# Designing a minibinder against TBC1D23

The surface of TBC1D23 covered by this 85-residue minibinder centres on an exposed β-strand edge beside a helix, where lysines and arginines surround a patch of hydrophobic side chains. All structures and effects described here come from computational prediction of the interface, not from measurement.

Target sequence: MDKSKRRQLYTRDSTAQLMALGSSGMTDERSEIGTVMLLKDISESKSTRFHCDCEHVKDSEQLIPSYLVVTDKYLYVLRMTEQENRYIVKLRRQISTIMKITKKARAPDVIKIEYGSRDQTDTHITDTDKFRIPKKADTFIHVLKSIRSSPSPPRSST

Starting binder: MISLLDELDKDEIQYYFGGDYIVEAYIEDNILYMSIYFPKTNKTKQILLELDDGDFEPIDEADLEKIDDKFYLTIDDETFEIEFI

Structure prediction before any mutation:
Amino acid sequence: MDKSKRRQLYTRDSTAQLMALGSSGMTDERSEIGTVMLLKDISESKSTRFHCDCEHVKDSEQLIPSYLVVTDKYLYVLRMTEQENRYIVKLRRQISTIMKITKKARAPDVIKIEYGSRDQTDTHITDTDKFRIPKKADTFIHVLKSIRSSPSPPRSST
Amino acid sequence: MISLLDELDKDEIQYYFGGDYIVEAYIEDNILYMSIYFPKTNKTKQILLELDDGDFEPIDEADLEKIDDKFYLTIDDETFEIEFI
Repeated sequence: MDKSKRRQLYTRDSTAQLMALGSSGMTDERSEIGTVMLLKDISESKSTRFHCDCEHVKDSEQLIPSYLVVTDKYLYVLRMTEQENRYIVKLRRQISTIMKITKKARAPDVIKIEYGSRDQTDTHITDTDKFRIPKKADTFIHVLKSIRSSPSPPRSST
Repeated sequence: MISLLDELDKDEIQYYFGGDYIVEAYIEDNILYMSIYFPKTNKTKQILLELDDGDFEPIDEADLEKIDDKFYLTIDDETFEIEFI
């Protein structure tokens, strides 16, 4: 009981904060953070376009073992748990917000991704991720390019 | 103006994602190589620009701007219109 009061600023103990988050975030991208994903569900999902082991590179240059999943709309960064093939969603990025990807020829496994939005005169970067993706970095980039390159006609003909 | 390149070093390959185009860019032997892909038409435009003095300097102010179906590449203070034929 007393520990829930210490967490009310960031947890579900604040009804007003939880209701604001729940009315907007619980059905949005933030509702998946902290949820569990199983490798079999990732592998069997028809929306999964790519998945692999990686290292999430933090600003301190610390390498955190992670799992990447790419769907038609989202890039997920998952954290390993004590149970094999069970992951916790750490981050979710909208692929449509990717602005720039940078790779160095001398470090081809390391990918930097910048996310943001664009208005008519400026690009606004809101987030940056860096990953080390052994052997599969080029495939990862190709998949992201393919998703952004889909020239699908409108489905709303009715 | 949409800035395609924040900093481009001769050891870097950058992929820029515009609203309706994708750019791949790198520098080799003092030449800027750009490949601009247009998903709606499935066409690619390749651009090669010889840089005056840049084989030891990164390009800090290389921007690609789309205005009325035309693209304008700005390198430093010089702007180039990119023609699609």

The binder's first strand pairs with that edge: its Ile13, Tyr15 and Phe17 form backbone hydrogen bonds with target Lys103, Ile101 and Met99, respectively. Every substitution is in the binder, and each mutant is built on and compared with the running best, initially the starting design.

## The paired strand and its neighbours

The first mutant, Met1Asn, Glu12Leu, Tyr16Phe and Phe17Leu, is predicted to be very harmful. Binder Phe17 normally nestles among target Ile98, Met99, Ile101, Lys145 and Arg148, and leucine may fill that pocket poorly. Phenylalanine at binder position 16 also lacks the hydroxyl for hydrogen bonding to target Arg118. No reliable bound arrangement emerges, and the substitutions cannot be judged separately.

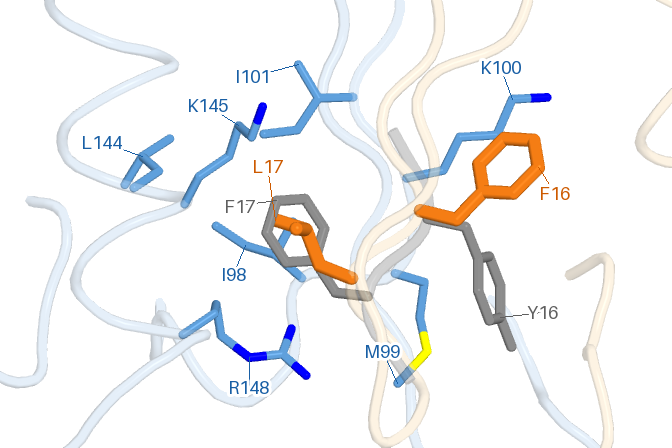
Phe17Leu and Tyr16Phe, with old side chains gray, new ones orange, and target residues including Ile98, Met99 and Ile101 blue. Here and below, any dashes link polar atoms that lie close in one sampled model; only those that persist from model to model count as bonds in the text.

With Asp11Met and Tyr37Ser, predicted affinity falls sharply, and the binder's placement becomes uncertain. Binder Asp11, in the loop before the first strand, forms a salt bridge with target Arg106 that uncharged methionine cannot replace. This seems the likelier cause, since binder Tyr37 only grazes target Ser149.

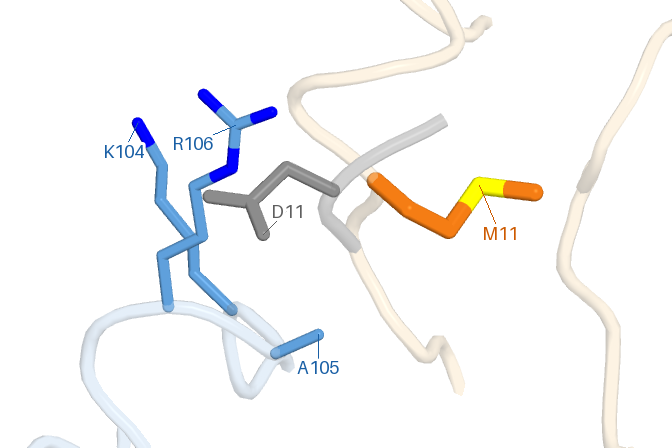
Asp11Met beside target Lys104, Ala105 and Arg106.

Ile13Asn with Phe17Asn is predicted to be strongly harmful, leaving no dependable complex. Asparagine could in principle keep the backbone bonds at both positions, but it favors strands less and offers little nonpolar surface to the pocket around target Ile101.

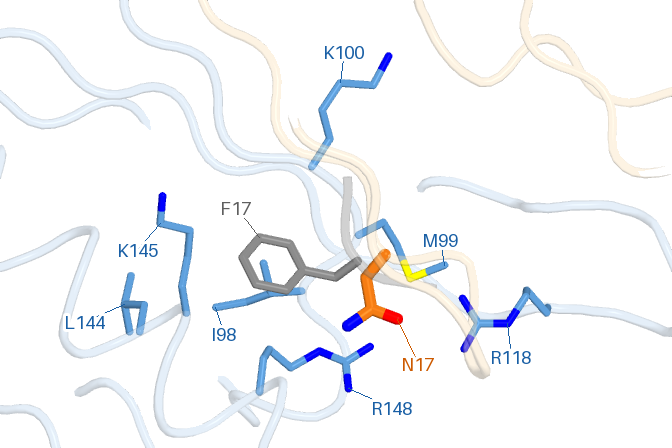
Phe17Asn with target Ile98, Met99, Lys145 and Arg148.

Combining Glu7Asp, Asp11Glu, Ile13Val and Tyr15Asn makes predicted affinity fall steeply. The new contacts are uncertain, but the least conservative change removes the ring of binder Tyr15, which rests against target Ile101, Ile141 and Lys145. Losing this link between the target's strand and helix plausibly contributes.

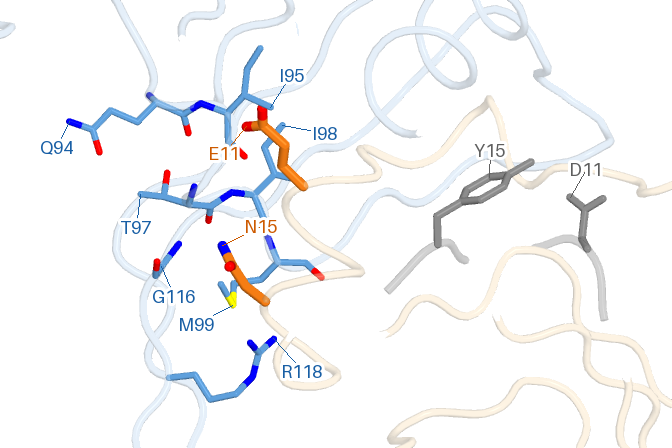
Tyr15Asn and Asp11Glu laid onto the earlier design's pose, with target residues including Ile98, Met99 and Arg118.

Phe17Tyr and Ile22Val together are predicted to be very harmful, and the binder finds no convincing position. Binder Ile22, on the second strand, only brushes the target helix. Suspicion therefore falls on the added hydroxyl at binder position 17, which may lack room or a hydrogen-bond partner.

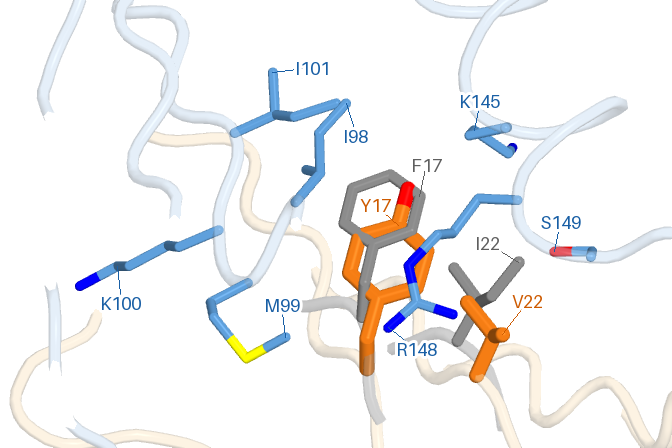
Phe17Tyr and Ile22Val with target Ile98, Ile101, Lys145, Arg148 and Ser149.

For Met1Phe, Leu5Ala, Glu12Lys and Tyr15Phe, modelled affinity falls a long way. Binder Glu12 lies against target Thr102 and Lys104, so a lysine there could be repelled, while binder Tyr15 loses its hydroxyl. Without a trustworthy structure, neither explanation can be confirmed.

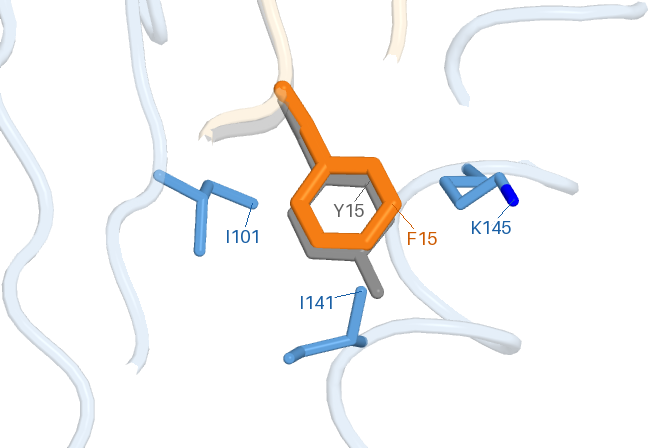
Tyr15Phe with target Ile101, Ile141 and Lys145.

Glu12Thr with Gln14Leu is predicted to be helpful. Binder Thr12 keeps the contact with target Thr102 and adds a hydrogen bond to target Lys104, which also gains a salt bridge from binder Asp9. Binder Leu14 reaches target Lys100 as well as Thr102. Threonine suits strands and leucine can lie along a lysine's hydrocarbon stem, so either may contribute. This mutant becomes the running best.

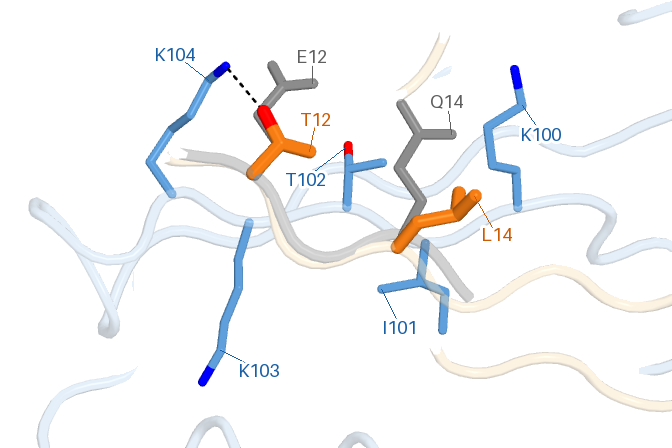
Glu12Thr and Gln14Leu along the target strand from Lys100 to Lys104.

With Leu4Ile, Ile13Thr, Tyr16Phe and Pro39Ile, predicted affinity rises. Binder Thr13 retains the backbone bond to target Lys103, and binder Ile39 touches target Ser149 as the proline does. Binder position 16 trades its hydrogen bond to target Arg118 for packing against target Met99.

The binder also shifts: its Ile2 meets target Ile125, its Ser3 and Asp6 gain backbone hydrogen bonds with target Lys100, and its Ile4 skims that lysine. A better seated N-terminal loop may explain the gain, though no single substitution can be credited. All four are carried forward.

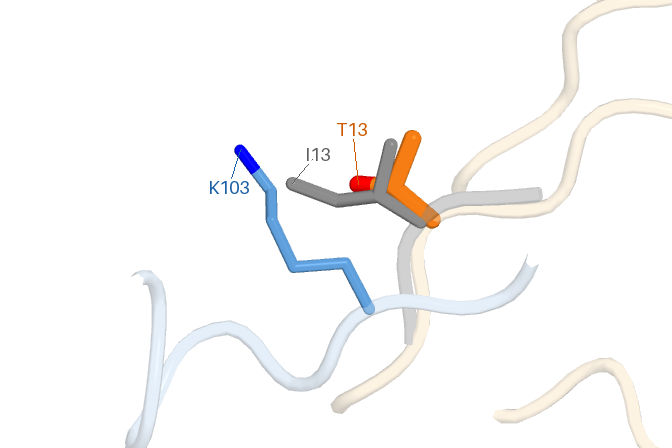
Ile13Thr opposite target Lys103.

## The N-terminal loop and the target helix

Ile2Leu with Gly19Arg is predicted to be harmful. Binder Ile2 rests on target Thr123 and Ile125, and binder Gly19 lightly touches target Arg118, whereas neither replacement holds a lasting contact. Isoleucine's shape may matter, or the added positive charge may be unwelcome on this basic surface.

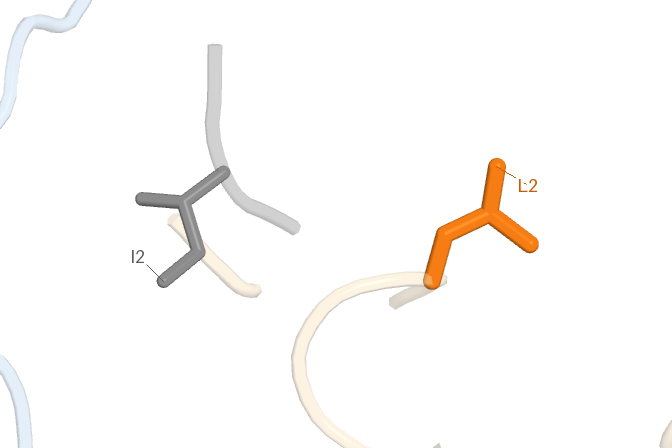
Ile2Leu, with the old binder laid onto the new pose and no target residue near enough to draw.

Predicted affinity falls with Met1Glu, Ile2Lys, Leu14Gln and Phe17Met. Binder Lys2 gives up the packing against target Thr123 and Ile125, and binder Gln14 no longer leans on target Lys100. Binder Met17 still occupies the pocket and bonds to the backbone of target Met99. A flexible hydrophobic side chain apparently fits there, although its own cost is unknown.

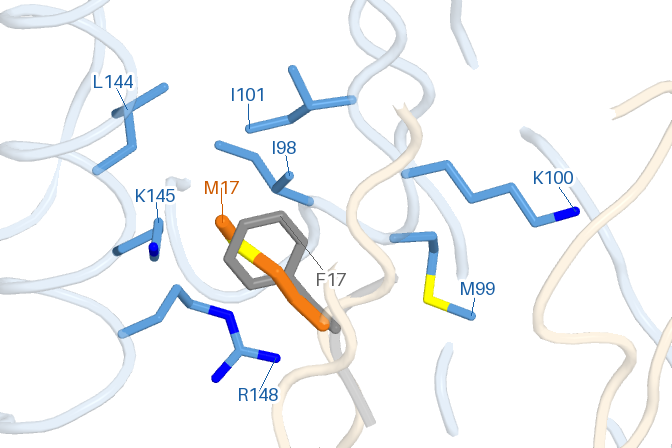
Phe17Met among target Ile98, Ile101, Leu144, Lys145 and Arg148.

Phe17Tyr paired with Glu24Asn is predicted to be severely harmful, with no credible docking. Asparagine cannot form the salt bridge that binder Glu24 makes from the second strand to target Lys145. Tyrosine at binder position 17 now features in two large losses, which suggests, without proving, that the pocket disfavors its hydroxyl.

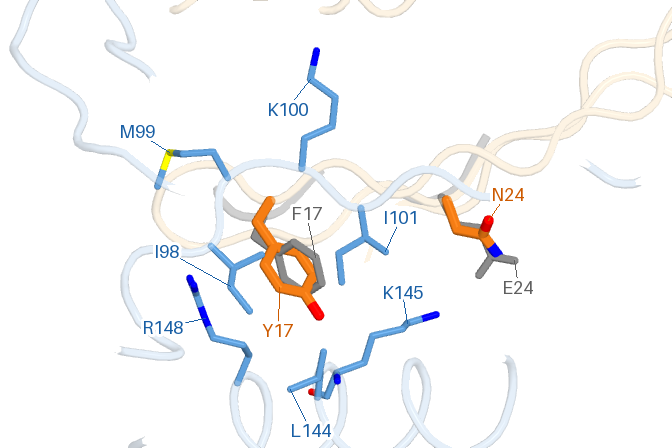
Phe17Tyr and Glu24Asn with target Ile98, Ile101, Lys145 and Arg148.

Glu7Asp with Glu24Asp is predicted to be harmless, leaving things about level. Binder Asp24 keeps the salt bridge to target Lys145. As the binder shifts, its residue 7 switches salt-bridge partner from target Lys112 to Lys100, and its Ser3 loses the bond to that residue. Charge may matter more than length at these positions. The running best is unchanged.

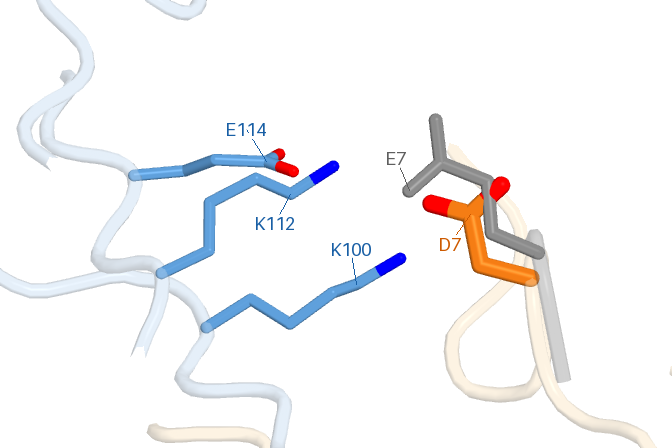
Glu7Asp with target Lys100, Lys112 and Glu114.

## The paired strand and the loop leading into it

Ile4Arg, Asp11Gln, Leu14Phe and Phe17Asp bring a large fall in predicted affinity. The complex cannot be modelled reliably, but chemistry suggests reasons: glutamine removes the charge facing target Arg106, and aspartate puts a charge, costly to strip of water, where the binder's Phe17 ring sits.

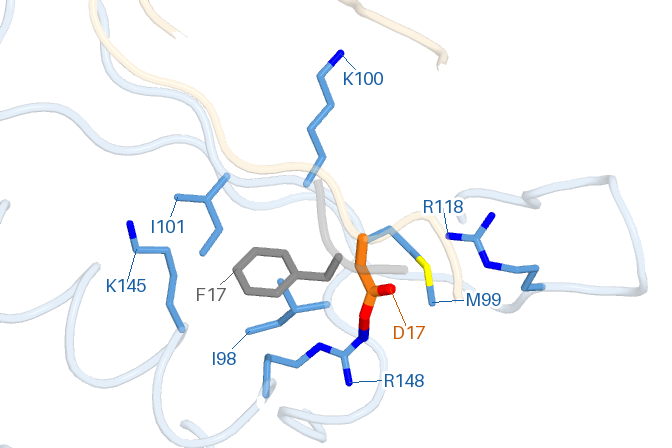
Phe17Asp with target Ile98, Met99, Ile101 and Arg148.

The mutant carrying Met1Leu, Asp6Gln, Asp11His and Thr13Leu is predicted to be very harmful. Binder His11 and Leu13 keep their backbone bonds to target Ala105 and Lys103, but the salt bridge to target Arg106 disappears. The binder moves, and its Ile2, Ser3, Gln6 and Glu7 lose their holds on the target. Backbone pairing alone seems insufficient.

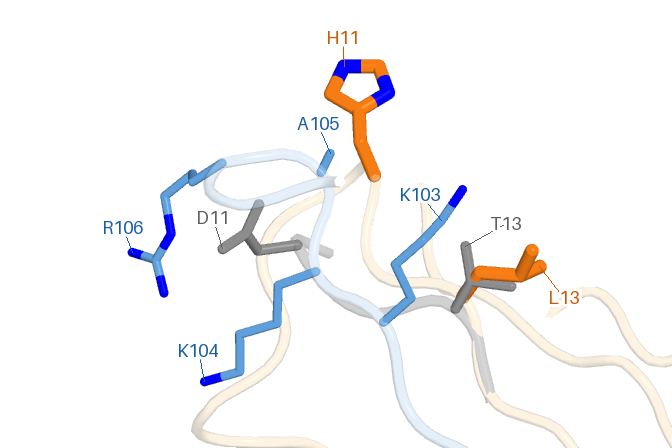
Asp11His and Thr13Leu beside target Lys103, Lys104, Ala105 and Arg106.

With Asp9Ser and Leu14Ile, predicted affinity rises, and both are kept. Binder Ile14 stays against target Lys100 but leaves Thr102, while target Lys104 loses its bonds to binder residues 9 and 12. These local losses do not explain the gain. Isoleucine's preference for strands may help, as may the end of a like-charge approach between binder Glu7 and target Glu114.

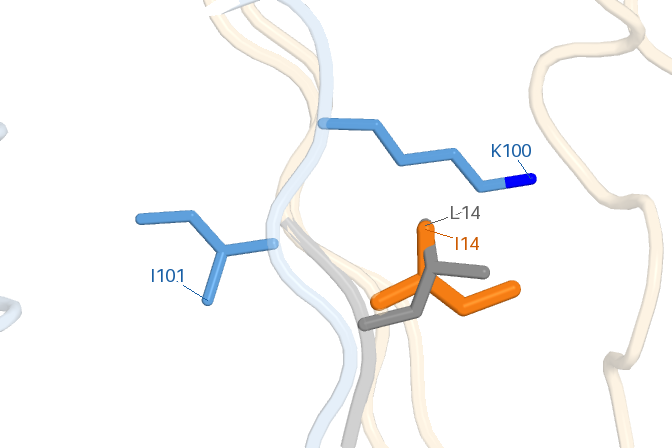
Leu14Ile, with the old binder laid onto the new pose, beside target Lys100 and Ile101.

## The whole interface

That mutant is the overall best, with predicted affinity far above that of the starting design. It carries Leu4Ile, Asp9Ser, Glu12Thr, Ile13Thr, Gln14Ile, Tyr16Phe and Pro39Ile.

Final binder: MISILDELSKDTTIYFFGGDYIVEAYIEDNILYMSIYFIKTNKTKQILLELDDGDFEPIDEADLEKIDDKFYLTIDDETFEIEFI

Its confidently modelled interface also includes a patch of unchanged binder residues. The binder's fourth strand pairs through Thr44, Gln46 and Leu48 with target Ser14, Arg12 and Tyr10. Binder Ile47, Leu49 and Phe80 gather around target Leu9, and binder Asp52, Asp76 and Glu78 form salt bridges with target Arg7. No substitution tests these positions.

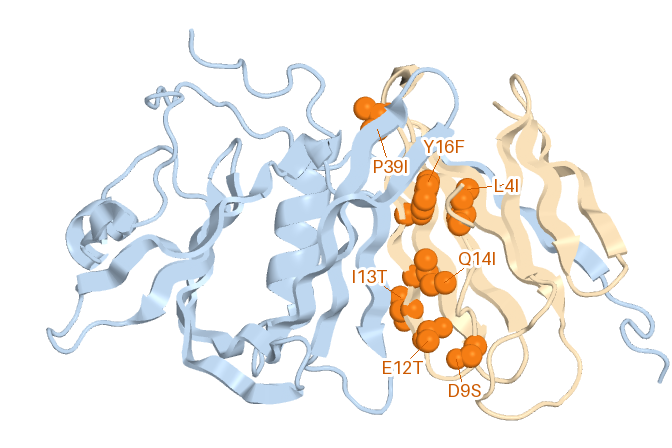
The final complex, with the target pale blue, the binder pale orange and side chains that differ from the start as orange spheres.

The predictions favor a binder strand paired along target Met99 to Lys103, with binder Tyr15 and Phe17 reaching toward the target helix. They favor β-branched residues at binder positions 12 to 14, with a hydrophobic one at 14 against target Lys100, and isoleucine at binder position 2 against target Ile125. They also favor aspartate at binder position 11 for target Arg106, and either acidic residue at binder positions 7 and 24 for the target's lysines.

Because the substitutions always come in groups, these preferences remain inferences. On that evidence, avoid replacing binder Asp11, removing the ring at binder position 15, adding positive charge near the target's basic residues, or putting a small or polar side chain at binder position 17.